The target is a PIN domain protein from the Bacteroidota/Chlorobiota group.

Target sequence: MIVVDTNVICNLYFPSNQTEAVEKVYKKMPLWAVPFLWRSEFRNAATLYFRRGILTLDAVKDATARAEEFLWGYEEMIESDEVFELVKKSTCSASDCEFVALAMRLSTKLITYDKKLSGSFLRWRYIRISS

Starting nanobody binder, numbered sequentially along its chain: QVQLVESGGGVVQAGGSLRLSCAASGSTYYIYQMAWYRQAPGNVRRLVAAITGPFSTTNYEDSVRGRFTISRDNAENTVSLQMNSLKPEDTAIYYCNVLAVSRDDNDYVTSWGQGTQVTVSS

Predicted structure:
Amino acid sequence: MIVVDTNVICNLYFPSNQTEAVEKVYKKMPLWAVPFLWRSEFRNAATLYFRRGILTLDAVKDATARAEEFLWGYEEMIESDEVFELVKKSTCSASDCEFVALAMRLSTKLITYDKKLSGSFLRWRYIRISS
Amino acid sequence: QVQLVESGGGVVQAGGSLRLSCAASGSTYYIYQMAWYRQAPGNVRRLVAAITGPFSTTNYEDSVRGRFTISRDNAENTVSLQMNSLKPEDTAIYYCNVLAVSRDDNDYVTSWGQGTQVTVSS
Repeated sequence: MIVVDTNVICNLYFPSNQTEAVEKVYKKMPLWAVPFLWRSEFRNAATLYFRRGILTLDAVKDATARAEEFLWGYEEMIESDEVFELVKKSTCSASDCEFVALAMRLSTKLITYDKKLSGSFLRWRYIRISS
Repeated sequence: QVQLVESGGGVVQAGGSLRLSCAASGSTYYIYQMAWYRQAPGNVRRLVAAITGPFSTTNYEDSVRGRFTISRDNAENTVSLQMNSLKPEDTAIYYCNVLAVSRDDNDYVTSWGQGTQVTVSS
């Protein structure tokens, strides 16, 4: 089981030049865990795909439903104290710290595209997907 | 550009079967979705079936569900539409469609085939 940030999920379910790389991660490590925050972030990304005319509204709704079904039972509440301990140690957003907190709780890797996140938490186990 | 080559149209009796095929070429593109649309005379072009994303998720128009099967060969970037139990109302020009993204940048391309006629006689 690994933790992924929301951009990794988006690159799996929406068209992207990163989709093939994320497909390889999924095939190798198919069990993903996330904070519940991913739902709001994913919906925001889905909205951009719709408004840019890349996907229809029905397509983004379907992709959203499939992603929610895929992650069902692997979503976790992150406590405020867990977040603020990480905020104290970094310049990363509270939202980014939720993903780090979950990876630490599960004693596993965080898959992310975020250079700031990997740079701020170098002693933690990160796998950054090369763009 | 993604180039599309369609085949398999023709004339068939009601209750018969046809298989449409479409091959996409363009090595610099990731093919995200392959689809079939159809257009009857005097009507707008409408989606018939699509196969999408890394999981080959299928979607069908209600009137063809259970009769038509879309499938994709990712190694050859080929989509097929198996059309069974054909009805006269299935008569239309069928178009292959592709949504792709450039591997070099994040540019999106939609490409259409030339269309192939399917005629179902009663």

All structures and binding outcomes here are predicted from modelled interfaces, not measured.

Is the binder's tyrosine 30 to tryptophan substitution an upgrade or a downgrade?

Result: A predicted downgrade, so the starting design remains the incumbent. In CDR1, Tyr30 packs against target Thr19 and Glu20 and hydrogen-bonds to Glu23. Tryptophan lacks that hydroxyl and may be too bulky, though the variant yields no reliable pose to confirm this.

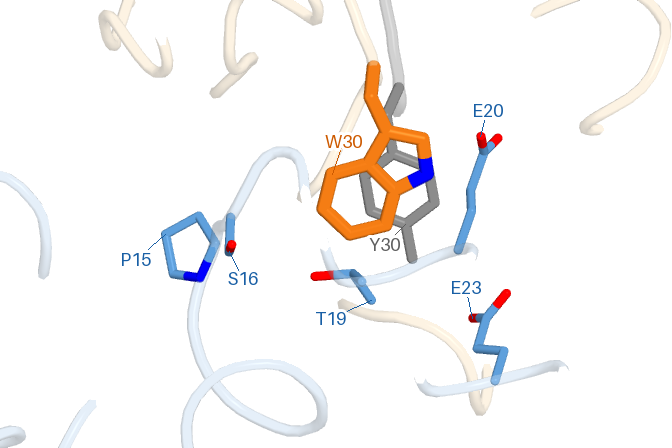
Tyrosine 30 to tryptophan near target Thr19, Glu20 and Glu23, with the old side chain gray, the new one orange and target residues blue. Throughout, dashed lines are the polar contacts of just the one model drawn; the text counts only contacts that most of the models share.

Do aspartate 105 to proline and tyrosine 108 to phenylalanine leave binding intact?

Result: No, predicted binding is severely impaired. In CDR3, Asp105 only grazes target Asn17, while Tyr108 packs on target Pro15 and Ile54 and hydrogen-bonds to Pro15's backbone. Proline could distort the loop, and phenylalanine cannot make that bond. With no dependable pose, the cause stays open.

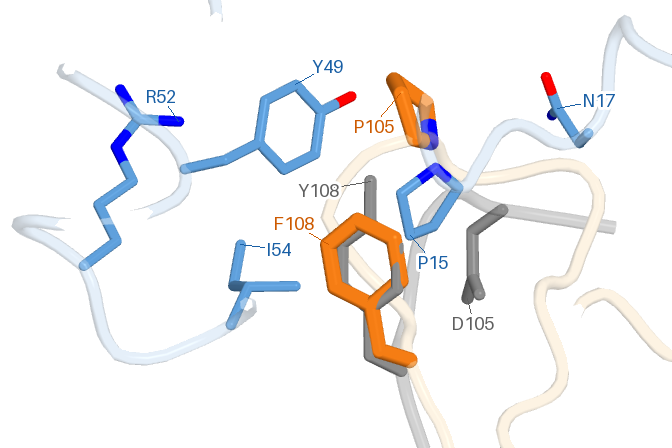
Aspartate 105 to proline and tyrosine 108 to phenylalanine, with target Pro15, Asn17 and Ile54.

Do threonine 57 to tryptophan and asparagine 59 to leucine damage binding?

Result: They don't; predicted binding improves, and both CDR2 substitutions are kept. Thr57 touches target Arg66, whereas Trp57's broad ring reaches both Arg66 and Tyr13. Neither residue at 59 makes steady contact, so tryptophan is the likelier contributor, although it is not tested alone.

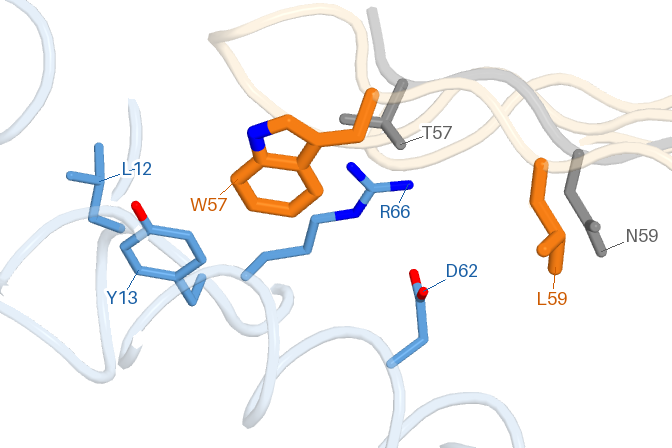
Threonine 57 to tryptophan and asparagine 59 to leucine, with target Tyr13, Asp62 and Arg66.

With tyrosine 30 to isoleucine, serine 102 to threonine and tyrosine 108 to phenylalanine, is binding better or worse than the incumbent's?

Result: Better, by prediction, and all three carry forward. Ile30 gives up the hydrogen bond to target Glu23 and packs on Asn17 and Glu20. Phe108 loses its hydrogen bond but keeps target Pro15, Tyr49 and Ile54, a largely nonpolar patch suited to its ring. Thr102, like serine, only brushes target Asn17, while binder Val101 gains packing on Pro15 and Asn17. Credit cannot be divided, but phenylalanine's acceptance here casts suspicion on the earlier proline at 105.

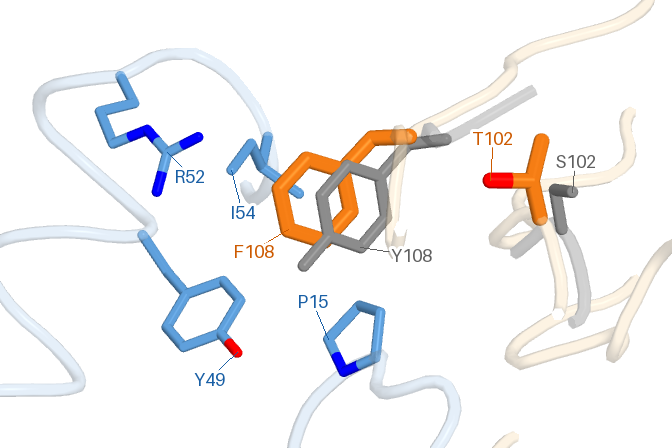
Serine 102 to threonine and tyrosine 108 to phenylalanine, with target Pro15, Tyr49 and Ile54.

Are tyrosine 32 to methionine and aspartate 105 to histidine bad news for binding?

Result: Yes, predicted binding suffers badly, with no trustworthy pose. In CDR1, Tyr32 lies against target Tyr13, Phe14 and Pro15 and hydrogen-bonds to Tyr13's backbone. Flexible methionine may replace that flat ring poorly, though removing the peripheral Asp105's charge could also matter.

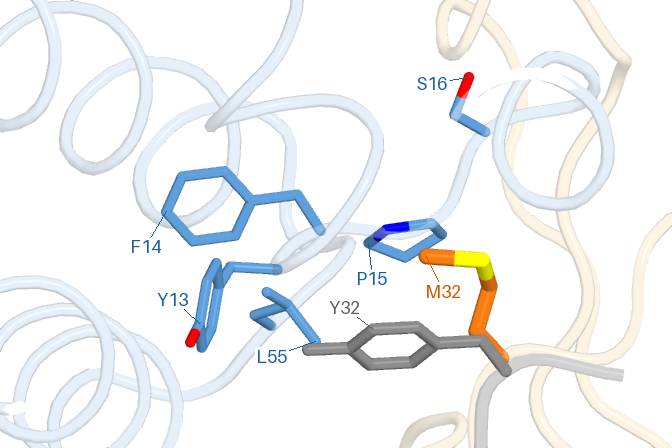
Tyrosine 32 to methionine, laid onto the earlier design's pose beside target Tyr13, Phe14 and Pro15.

Following leucine 99 to arginine and arginine 103 to lysine, how does the binder compare with the incumbent?

Result: It is expected to bind far worse, and no convincing pose emerges. Leu99 lightly touches target Pro15, Ile54 and Leu55, nonpolar surroundings that probably disfavor a charge. Arg103 forms a salt bridge with target Glu20 and a backbone hydrogen bond to Asn17; lysine keeps the charge but changes its reach and geometry.

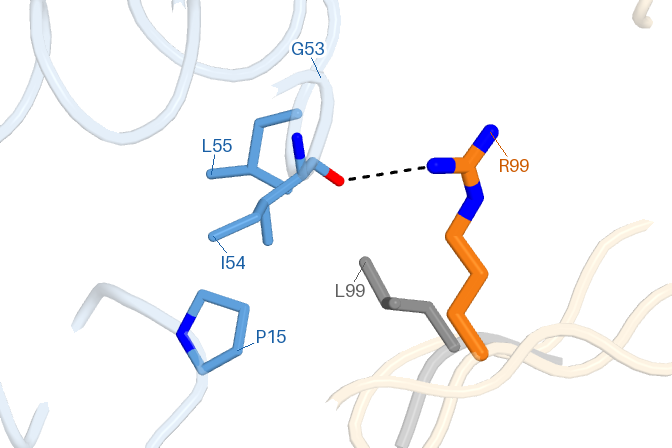
Leucine 99 to arginine, with target Pro15, Ile54 and Leu55.

Is the variant with proline 54 to glutamate, tryptophan 57 to tyrosine and aspartate 104 to histidine an upgrade or a downgrade?

Result: A large predicted downgrade, without a reliable pose. Binder Pro54 packs on target Leu12, Thr19 and Glu23, so glutamate there might repel Glu23. Tyrosine may not reproduce Trp57's packing on target Tyr13 and Arg66 or its hydrogen bond to Asp62. Asp104 merely skims target Asn17.

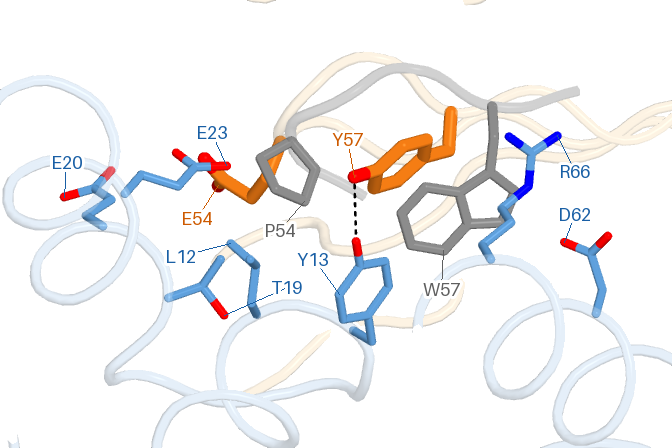
Proline 54 to glutamate and tryptophan 57 to tyrosine, with target Leu12, Tyr13, Glu23 and Arg66.

Does tyrosine 32 to tryptophan leave binding intact?

Result: Yes, and it improves predicted binding, giving a new incumbent. Trp32 loses the hydrogen bond to target Tyr13's backbone but spans Leu12, Tyr13, Phe14 and Pro15. The broader nonpolar contact apparently outweighs that loss, even as binder Phe55 lets go of Tyr13 and Trp57 loses its bond to Asp62.

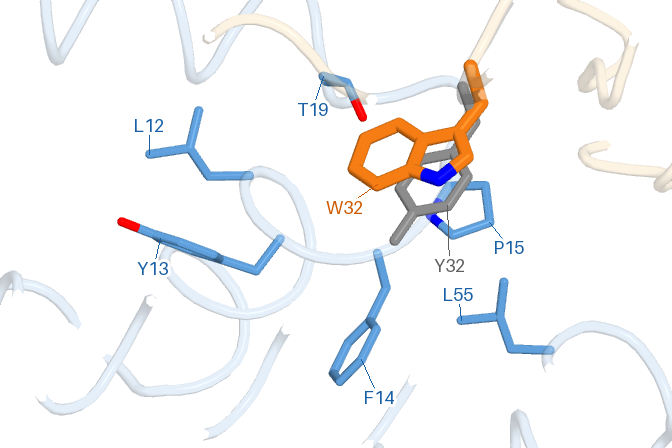
Tyrosine 32 to tryptophan, with target Leu12, Tyr13, Phe14 and Pro15.

Do phenylalanine 55 to leucine and leucine 59 to asparagine damage binding?

Result: They don't; modelled binding improves, and both are retained. Binder Leu55 keeps phenylalanine's contacts with target Leu12 and Tyr26 and adds Tyr13, perhaps fitting better beside Trp32. The restored Asn59 hydrogen-bonds to target Asp62, where leucine had no steady contact. Binder Ile30 and Trp32 also gain target Thr19, and Thr58 makes a backbone hydrogen bond to Arg66, although Pro54 loses Leu12. Either substitution could drive the gain.

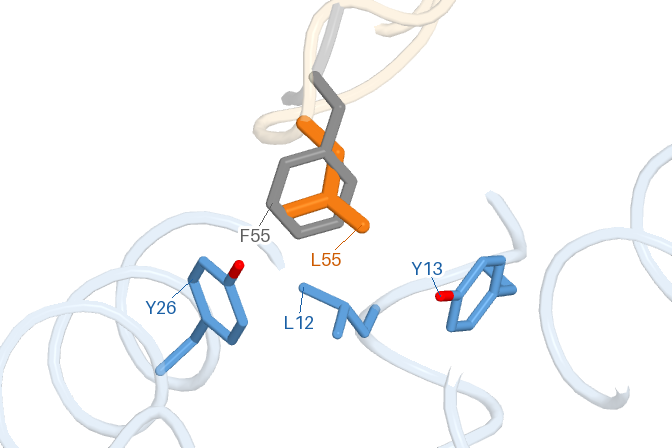
Phenylalanine 55 to leucine, with target Leu12, Tyr13 and Tyr26.

Do proline 54 to glycine and leucine 55 to aspartate leave binding better or worse?

Result: Much worse, according to the prediction. Glycine reduces proline's packing on target Thr19 and Glu23 to a faint touch. Asp55 keeps target Tyr13 and gains a salt bridge to Arg66 but abandons Leu12 and Tyr26. Binder Ile30 and Trp57 also lose some packing. The new polar contacts seem unable to repay these losses.

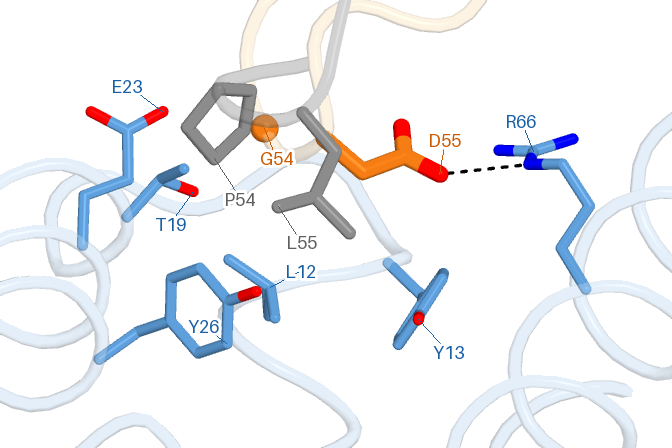
Proline 54 to glycine and leucine 55 to aspartate, with target Leu12, Tyr26, Glu23 and Arg66.

Are leucine 99 to tyrosine, valine 101 to proline and aspartate 104 to glutamate bad news for binding?

Result: Yes, predicted binding falls steeply, and the pose is unresolved. Val101 packs on target Ser16 and Asn17, and proline could bend CDR3 away from them. Tyrosine might crowd the patch that Leu99 grazes, while position 104 has little contact to lose.

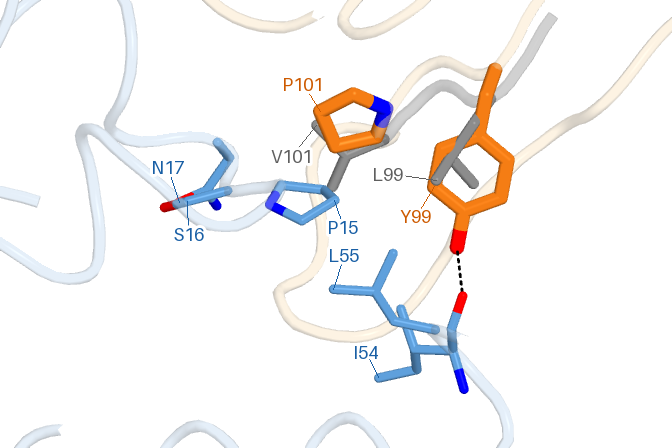
Leucine 99 to tyrosine and valine 101 to proline, with target Pro15, Ser16, Asn17 and Ile54.

Following valine 101 to glutamate and phenylalanine 108 to tyrosine, how does the binder compare with the incumbent?

Result: It is predicted to bind far worse, with no credible pose. Tyrosine at 108 sits against target Pro15 and Ile54 in earlier designs, so suspicion falls on glutamate, which puts a charge where compact valine meets target Ser16 and Asn17.

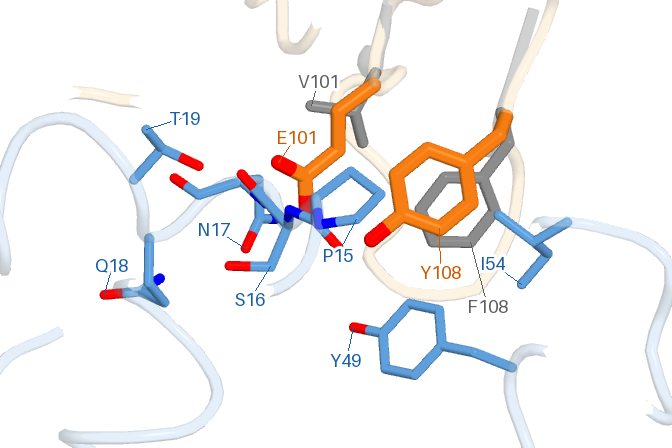
Valine 101 to glutamate and phenylalanine 108 to tyrosine, laid onto the earlier design's pose near target Pro15, Ser16, Asn17 and Tyr49.

Is the variant with tryptophan 32 to tyrosine and aspartate 104 to threonine an upgrade or a downgrade?

Result: A predicted downgrade. Tyr32 recovers its hydrogen bond to target Tyr13's backbone but loses Leu12 and Thr19. Binder Ile30 also loses Thr19, and binder Leu55 loses Leu12. Thr104 stays as peripheral as aspartate, which points toward the smaller ring as the cause.

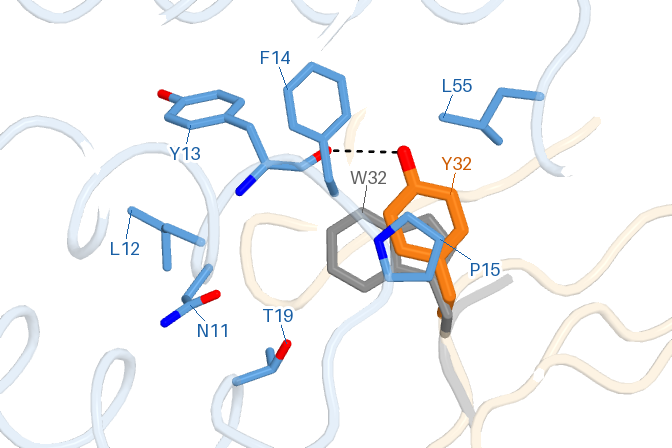
Tryptophan 32 to tyrosine, with target Leu12, Tyr13, Pro15 and Thr19.

Do tryptophan 32 to leucine and asparagine 59 to histidine leave binding intact?

Result: No, computed binding is heavily impaired, and no dependable pose forms. Leucine probably cannot cover Trp32's stretch from target Leu12 to Pro15, and histidine may disrupt Asn59's hydrogen bond to target Asp62.

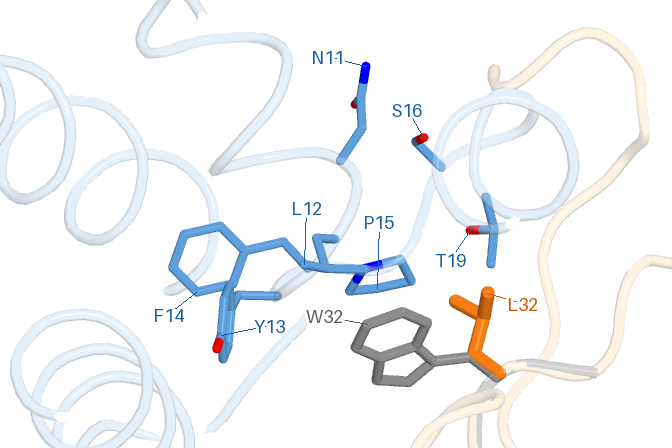
Tryptophan 32 to leucine, laid onto the earlier design's pose beside target Leu12, Tyr13, Phe14 and Pro15.

Does tryptophan 32 to tyrosine, on its own, damage binding?

Result: It does; predicted binding suffers. Tyr32 again bonds to target Tyr13's backbone while giving up Leu12 and Thr19. Binder Pro54 gains target Leu12, and Trp57 gains Ala63 and a bond to Asp62, but these evidently do not compensate. Tyrosine is thus enough to cause a decline without any change at 104.

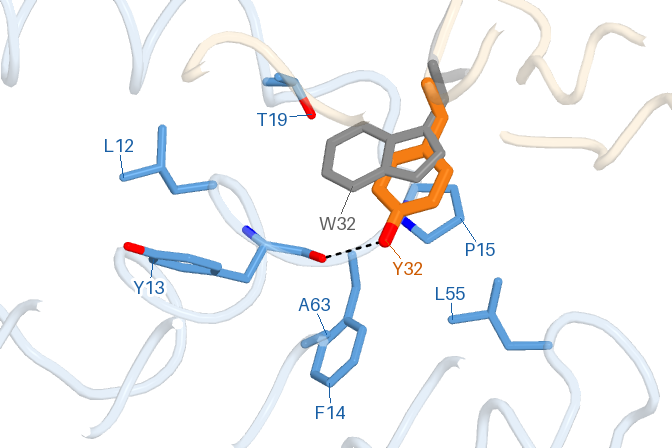
Tryptophan 32 to tyrosine, with target Leu12, Tyr13, Thr19 and Ala63.

The best design is therefore the incumbent formed by phenylalanine 55 to leucine and leucine 59 to asparagine. It has a confidently modelled interface and is predicted to bind far better than the start, from which it differs at Ile30, Trp32, Leu55, Trp57, Thr102 and Phe108.

Final sequence: QVQLVESGGGVVQAGGSLRLSCAASGSTYIIWQMAWYRQAPGNVRRLVAAITGPLSWTNYEDSVRGRFTISRDNAENTVSLQMNSLKPEDTAIYYCNVLAVTRDDNDFVTSWGQGTQVTVSS

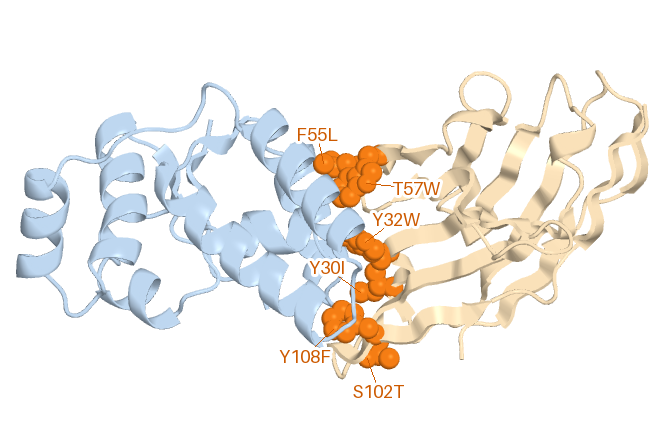
The final complex, with the target pale blue, the binder pale orange and side chains that differ from the start as orange spheres.

What does this target want? The predictions favor broad nonpolar packing around its Leu12 to Pro15 stretch. The clearest preference is tryptophan at binder position 32, the only gain isolated by a single substitution. With less individual certainty, they favor leucine at 55 against target Leu12, Tyr13 and Tyr26, tryptophan at 57 against Tyr13 and Arg66, and phenylalanine at 108 against Pro15, Tyr49 and Ile54. Compact binder residues Ile30, Pro54 and Val101 pack alongside. Polar contacts complete the interface: binder Arg103 with target Glu20, Asn106 with Asn17, and Asn59 with Asp62.

The predictions argue against tryptophan at binder position 30 and smaller side chains at 32. From combined substitutions only, they also caution against charges at 54, 55, 99 or 101, glycine at 54, and new prolines in CDR3. Against this target, an extra hydrogen bond or salt bridge is not expected to be worth sacrificing close packing.